A glutamate with both hydrophobic and acidic neighbours marks this site on the target, a metal-binding protein from Clostridium. The binder is a helical minibinder of 87 residues. All structures and changes in binding come from a computational model judging predicted interfaces, and none is measured.

Target sequence, possibly one domain of the protein: MVNISDLINKKINKKDIDVVLDLKEFNDNYETYKVLEPIRVKATLTKQGDVISILGLISGKIQLTCSRCLQNFSYELQLELQEKLTNNPENKDDEIIFINNDKLELTEIVENNIIMSLPIQRLCKEDCKGLCQVCGTNLNKGSCNCDNPDIDPRLAGLKDLFSNN

Starting binder: SMKRYFFKKSLRKLKVELNTKYPDISPEIRQEVEDLIDEMIENDDITLEEVEERLEEILELIRENHPEYYESIKMEAEIVLRVWLRN

Backbone model:
């Protein structure tokens, strides 16, 4: 939470912030993201009329889960923060964040900017081989014989189950 | 609220990314995806059932015409739907 009353009350037109968030994890209903190195926000807030622009950088490190092999890996954050705010209802639209007080919910803005910046497929490495769709073997660490006709009949039944998905 | 703002912003970004990430997807399929995204942005009353139905049609077209993209696009669609529920 950052106090912006001095910008709203036109006491100043520009404010620099440099904060380290006290944030250990966050989520988006799909995945939980652990914070591995503190998230730091260095930004300038600039008022022009009734609109306050935020321009800055978000840095840190979070834990992601690989979309193909399901292993956890670390992901470095270096992303641009660019948002606009207004407390004037007449300026309210889909492309400006509406605020109704003199305090900025910086943590929520940063969490959402991080989530939006992430690739939808999150790979531990560029050439991740993923999991065998039949037996679940991590193909980066080993191999399996799932297409081998000499497979034990009990394993063959398991293979048919996966193949019919 | 901030939830709706970021949801719509993520949809606009996805629309731009589809043009860059999947440049060889057929124009017909691209138009179906963009139309669904535009409806989700513009129609506050669209239901999850309507989105799922149209998405299933799109995913079937992708599986038939661009099988190399199917798993990627299916995963992206699942994430978008879960973000919808957050908002």

That glutamate is target Glu83, met by Tyr5, Phe6 and Lys9 of the binder's first helix. The binder's fourth helix lies against target Tyr30, Ile120 and Gln121, and its tail reaches target Asn27 to Asn29. Every trial alters the best design so far, initially the starting binder.

Trial 1, Tyr5Lys + Phe6His, comes out far behind in the prediction. Binder Tyr5 normally hydrogen-bonds to target Glu83 and lies along the target loop from Asp94 to Ile97, while Phe6 nestles among target Glu83, Ile97, Ile109, Asn112 and Met116. The variant cannot be placed reliably. Polar replacements probably cover this partly hydrophobic surface poorly, though their separate costs are unknown.

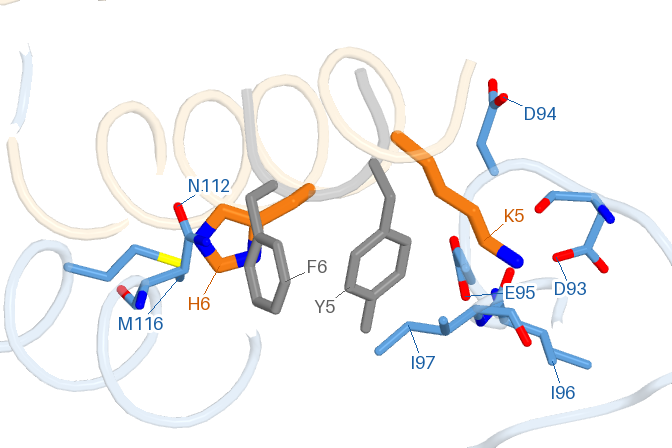
Tyr5Lys + Phe6His laid onto the earlier pose, with old side chains gray, new ones orange, and target residues including Asp94, Ile97 and Met116 blue. Dashes in these pictures mark polar contacts in a single prediction; a bond that most other predictions lack is treated as absent in the text.

In trial 2, Phe6Met + Lys9Glu also falls far behind in the prediction, and no trustworthy pose emerges. Methionine stays hydrophobic but lacks the flat ring. Binder Lys9 forms a salt bridge with target Glu83 and leans on target Met116, so a glutamate here would likely turn attraction into repulsion. Either change could be responsible.

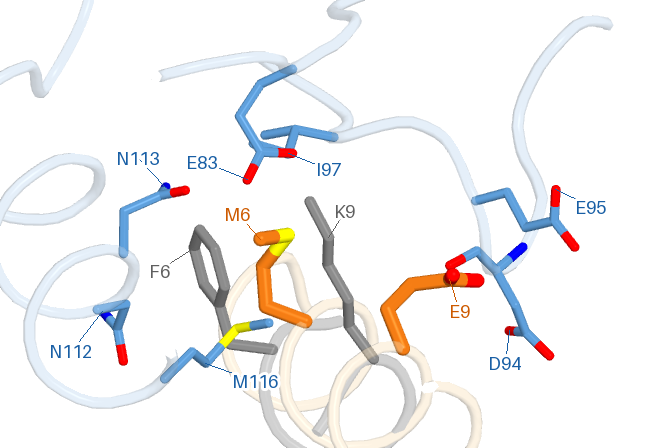
Phe6Met + Lys9Glu laid onto the earlier pose, near target Glu83, Ile97 and Met116.

Trial 3 makes Lys8Tyr + Arg86Tyr, and the prediction puts it behind. Binder Lys8 loses its salt bridge to target Asp94, and Tyr8 finds no lasting partner. Arg86 hydrogen-bonds to the backbone of target Asn27 and touches target Asp28 and Asn29, whereas Tyr86, in a shifted pose, meets only Asn29, through packing and a backbone hydrogen bond. Removing positive charge beside acidic loops is a plausible cost.

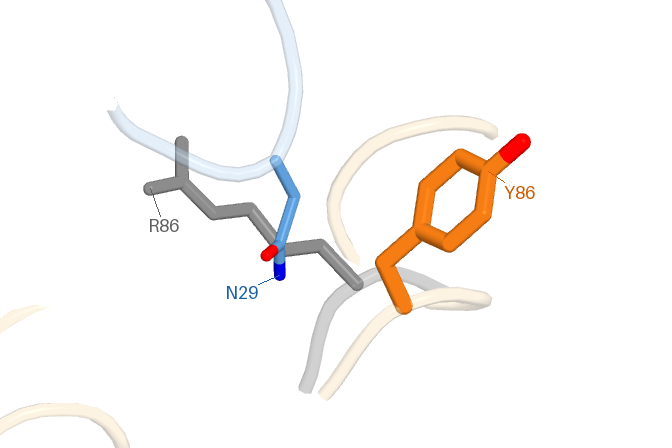
Arg86Tyr beside target Asn29, with the old binder laid onto the new pose.

Tyr5Lys + Phe6Ser, trial 4, lands far behind in the prediction. As in trial 1, the model finds no dependable placement. Serine is presumably too small and polar to replace a phenyl ring against target Ile109 and Met116, but both trials share Tyr5Lys, which might account for the loss by itself.

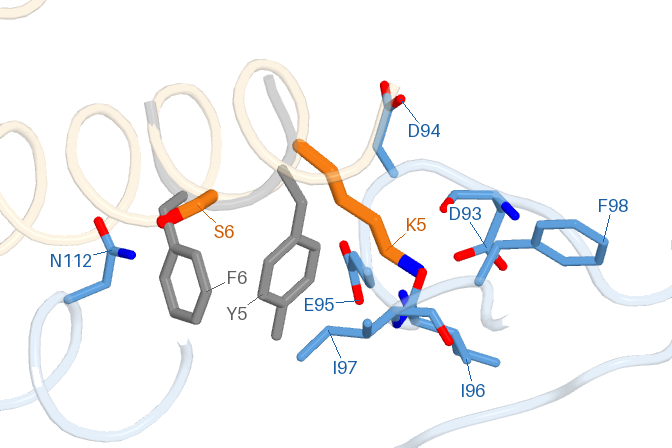
Tyr5Lys + Phe6Ser laid onto the earlier pose, near target Asp94, Ile97 and Asn112.

Trial 5, Lys13Met + Glu71His, comes out level in the prediction and is not kept. Binder position 13 trades a hydrogen bond to the backbone of target Met116 for packing against that residue, apparently an even exchange. Position 71 has no stable contact in either form, and binder Glu76 slips away from target Ile120.

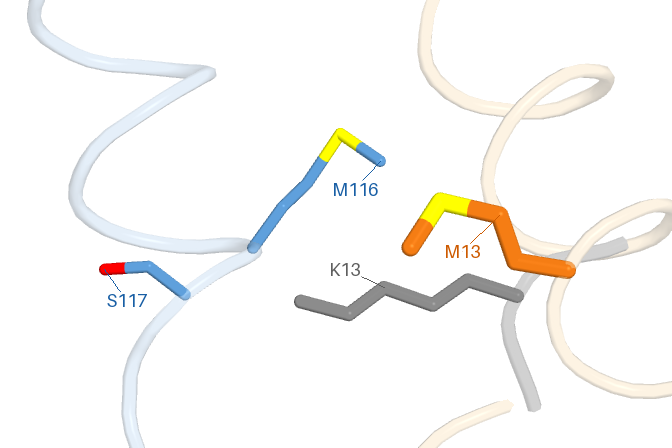
Lys13Met beside target Met116 and Ser117.

With Lys9Leu + Ser72Asp, trial 6 drops far behind in the prediction, and the pose becomes uncertain. Leucine might still pack against target Met116, but it cannot pair with the charge of target Glu83. Binder Ser72 only grazes target Gln121, so the missing salt bridge is the likelier cause, although adding an acid near an acidic target may also hurt.

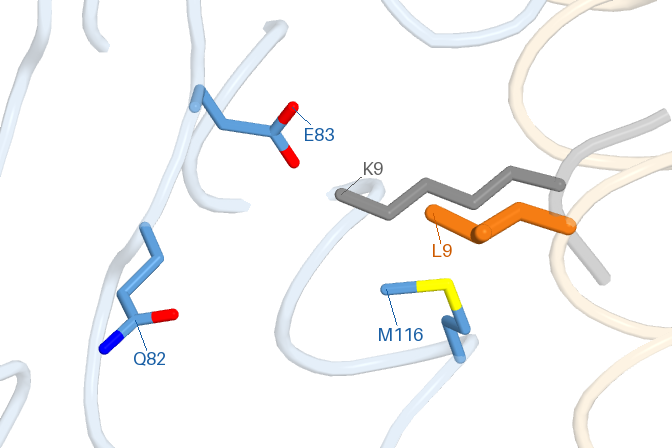
Lys9Leu near target Gln82, Glu83 and Met116.

Trial 7 tests Phe6Leu + Glu76Asp, which comes out far behind in the prediction. Both substitutions keep their chemical class while shrinking, yet no reliable complex results. Leucine may underfill the space by target Ile109, Asn112 and Met116, and aspartate has less reach toward target Ile120, the partner of binder Glu76.

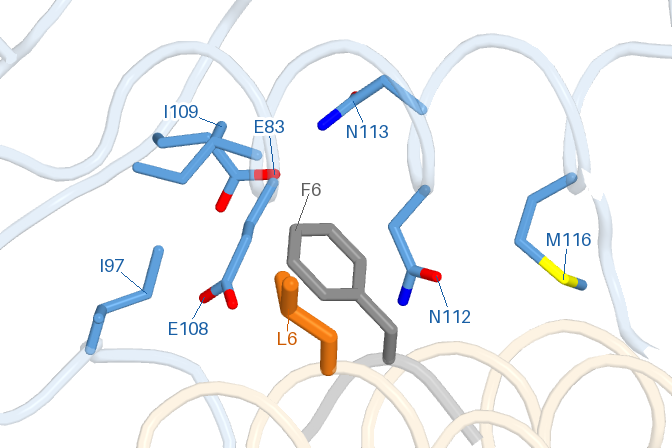
Phe6Leu among target Glu83, Ile97, Ile109, Asn112 and Met116.

In trial 8, Glu76Arg + Arg86Leu draws level in the prediction and is set aside. Binder Arg76 rests on target Ile120 as glutamate does, which suggests that charge matters little there. Leu86 gives up the hydrogen bond to target Asn27 and merely brushes target Asn29, while binder Phe6 loses touch with target Ile97. Arg86 seems dispensable in this design, unless the two effects cancel.

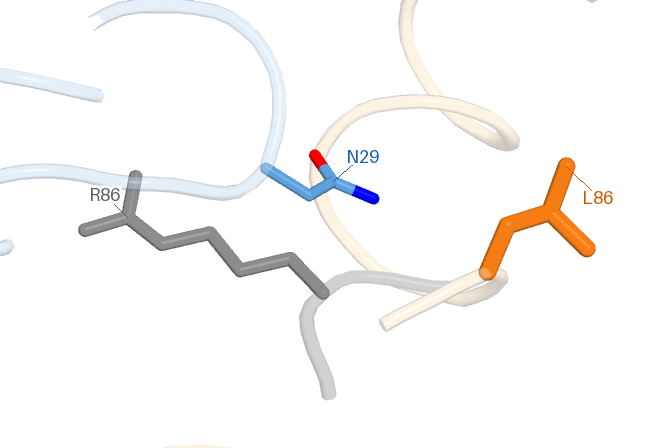
Arg86Leu beside target Asn29, with the old binder laid onto the new pose.

Tyr5Trp + Glu71Ile puts trial 9 far behind in the prediction, without a credible pose. Binder Glu71 has no regular target partner, so suspicion falls on position 5. Tryptophan is aromatic but bulkier, and it lacks the hydroxyl that tyrosine offers target Glu83. It may fit badly against the target loop from Asp94 to Ile97.

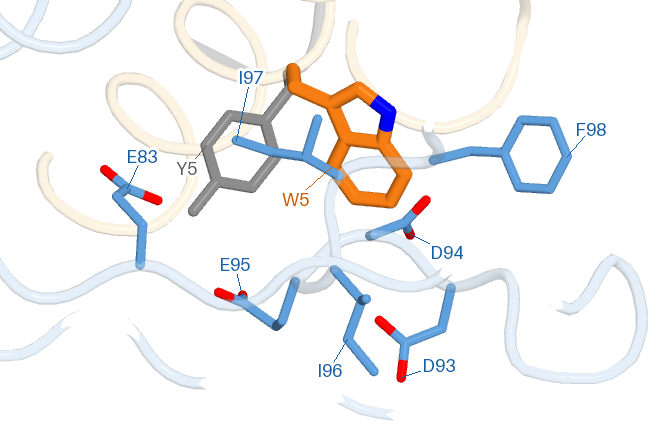
Tyr5Trp near target Glu83 and the stretch from Asp93 to Phe98.

Trial 10, Glu56Gln + Glu76His, comes out ahead in the prediction and becomes the best design so far. Binder His76 keeps the packing against target Ile120, while position 56, in the third helix, makes no lasting contact before or after. The gains appear elsewhere: binder Arg82 forms a salt bridge with target Glu31, Leu85 meets target Asn29, and Arg86 meets target Glu111. The ring may reseat the fourth helix, but neither substitution is tested alone. Both carry forward.

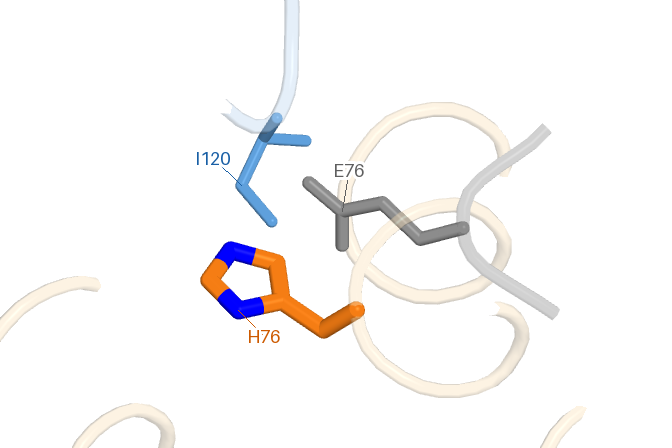
Glu76His beside target Ile120.

Trial 11 adds Lys9Val + His76Val and ends far behind in the prediction. Binder Val9 still touches target Met116 but has no salt bridge to target Glu83, and Val76 no longer holds target Ile120. Binder Phe6 gains packing on target Met116, and binder Asp44 escapes the like charge of target Asp94, but these do not compensate. Valine is short and a poor helix former, which could hurt at either position.

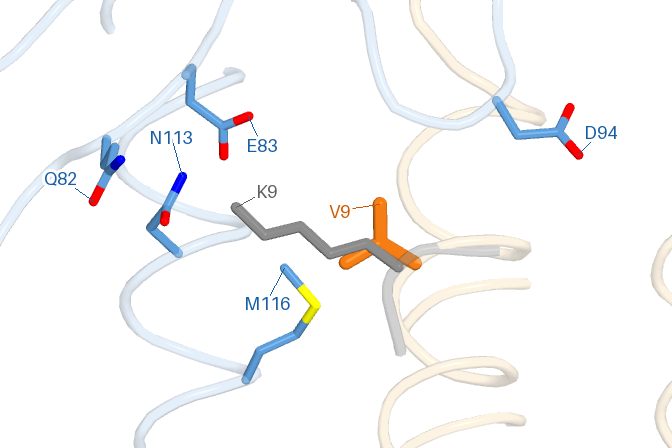
Lys9Val near target Glu83, Asp94 and Met116.

Leu55Thr + Glu71Asp, trial 12, moves ahead in the prediction, and both substitutions join the best design so far. Neither position has a stable target contact in either form, so direct contacts do not explain the gain. Elsewhere, binder Ile79 now packs against target Ile115 and Met116, and the backbone of binder Leu81 hydrogen-bonds to target Asn29, while binder Asn87 loses a hydrogen bond to target Asn112. A small adjustment of the helical bundle is a possible cause.

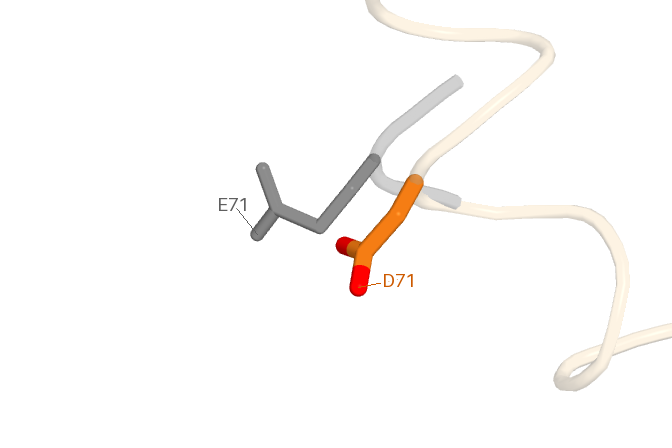
Glu71Asp, with no target residue close enough to be drawn.

In trial 13, Ser10Ala + Ser72Glu comes out about even in the prediction and is not adopted. Binder position 10 now only skims target Met116, as serine or alanine, so the hydroxyl seems to add little. Glu72 brushes target Ile120 where Ser72 has no steady partner, and the backbone hydrogen bond from binder Leu81 to target Asn29 disappears.

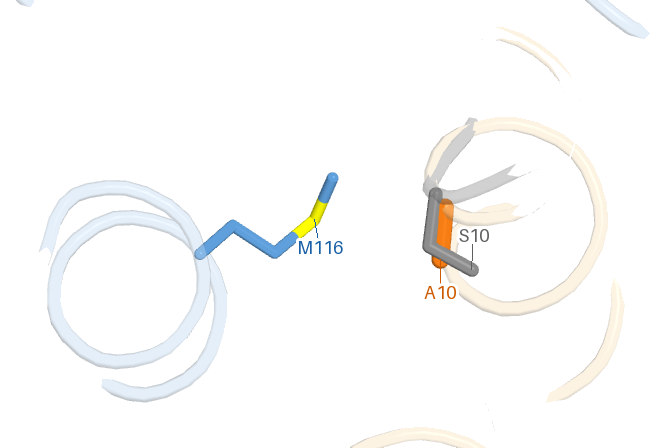
Ser10Ala beside target Met116.

Trial 14, Tyr5His + Asn87Gln, falls behind in the prediction. Binder His5 preserves much of tyrosine's role, hydrogen-bonding to target Glu83 and packing along target Glu95 to Ile97, though a hydrogen bond to the backbone of target Asp94 replaces the packing there. Position 87 stays uninvolved. Binder Phe6 regains target Ile97 and Arg12 pairs with target Glu95, but Ile79 loses target Ile115 and Leu81 its bond to target Asn29. The smaller ring may settle the first helix at the expense of the fourth.

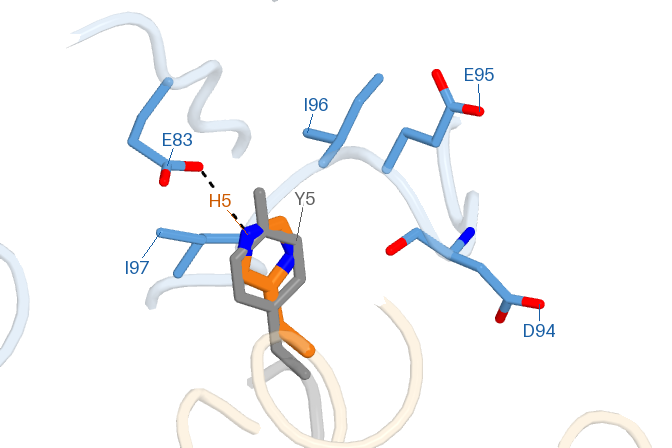
Tyr5His near target Glu83 and the stretch from Asp94 to Ile97.

Arg82Tyr + Arg86Tyr leaves trial 15 far behind in the prediction. In the best design so far, binder Arg82 forms salt bridges with target Asp28 and Glu31 and hydrogen bonds with target Asn29 and Tyr33. Binder Arg86 pairs with target Glu111 and hydrogen-bonds to target Asn27 and Asn112. The tyrosines retain only packing, Tyr82 on target Tyr30 and Tyr86 on target Asp28, and binder Ile79 and Leu81 lose contacts too. Neutral rings apparently cannot sustain this charged network.

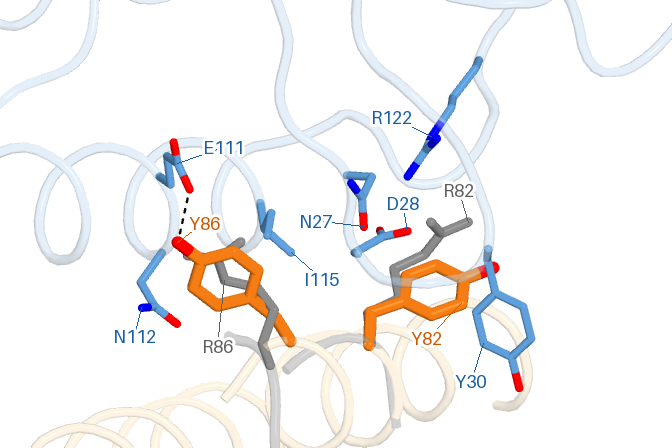
Arg82Tyr + Arg86Tyr near target Asn27, Asp28, Tyr30, Glu111 and Asn112.

Trial 16 makes Phe6Asn + Arg82Asn, which the prediction places far behind, with no settled pose. Asparagine offers little hydrophobic surface where binder Phe6 meets target Ile109, and it lacks the length and charge that link Arg82 to target Asp28 and Glu31. Both contacting helices probably suffer, in unknown proportions.

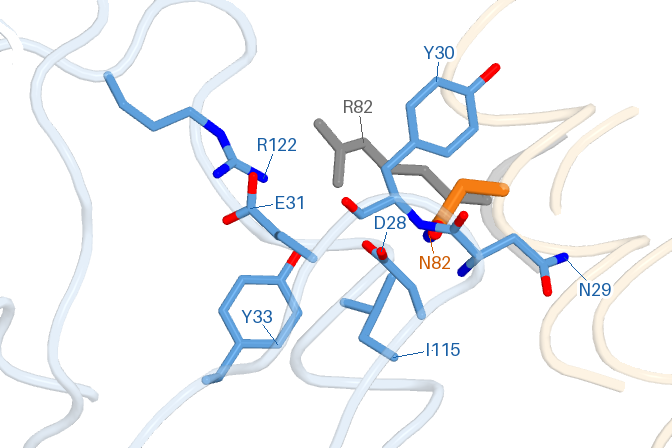
Arg82Asn laid onto the earlier pose, near target Asp28, Tyr30, Glu31 and Tyr33.

In trial 17, Phe6Leu + Leu81Pro comes out far behind in the prediction. Binder Leu6 keeps target Asn112 but exchanges target Glu83 and Ile109 for Glu108. Pro81 retains leucine's backbone hydrogen bond to target Asn29 and its packing on target Tyr30. However, binder Ile79 loses target Ile115, and Arg86 loses target Asp28 and the salt bridge to target Glu111. Proline may distort the helix end, while the result also fits the idea from trial 7 that leucine replaces Phe6 poorly.

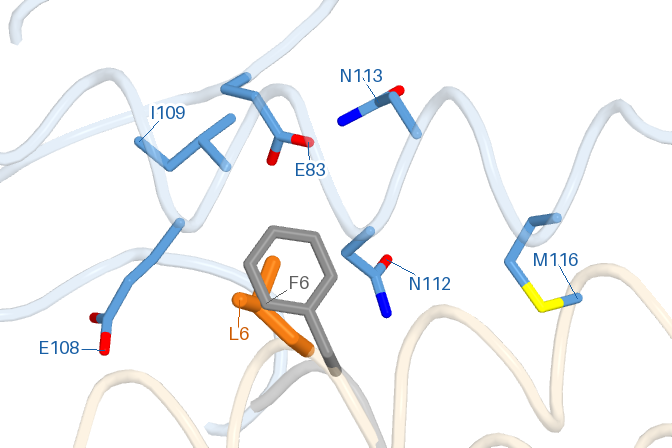
Phe6Leu among target Glu83, Glu108, Ile109 and Asn112.

The best design overall is that of trial 12, which carries Leu55Thr + Glu56Gln + Glu71Asp + Glu76His and comes out far ahead of the start in the prediction.

Final binder: SMKRYFFKKSLRKLKVELNTKYPDISPEIRQEVEDLIDEMIENDDITLEEVEERTQEILELIRENHPEYYDSIKMHAEIVLRVWLRN

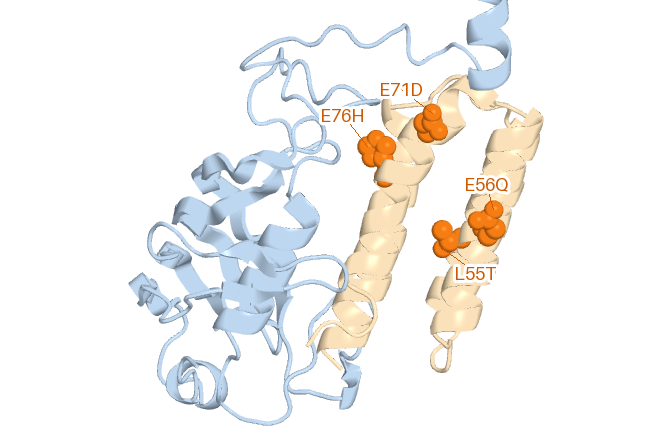
The final complex, with the target pale blue, the binder pale orange, and side chains that differ from the start as orange spheres.

On the binder's first helix, the predictions favor tyrosine at position 5 to bond with target Glu83 and cover the neighbouring loop, phenylalanine at 6 against target Ile109 and Asn112, and lysine at 9 to pair with target Glu83. Every variant altering one of these comes out behind, though always alongside a second substitution. A positive charge at binder position 8, facing target Asp94, also looks useful, while positions 10 and 13 appear more tolerant.

On the fourth helix and tail, they favor a side chain at 76 that reaches target Ile120, such as histidine, a hydrophobic one at 79 against target Ile115 and Met116, and arginines at 82 and 86 for target Asp28, Glu31 and Glu111. Both gains include changes outside the interface and coincide with new contacts in this region. The predictions argue against resizing the rings at binder positions 5 and 6 or making them more polar, removing the positive charge at 9, replacing both arginines with neutral residues, and probably placing proline in the fourth helix.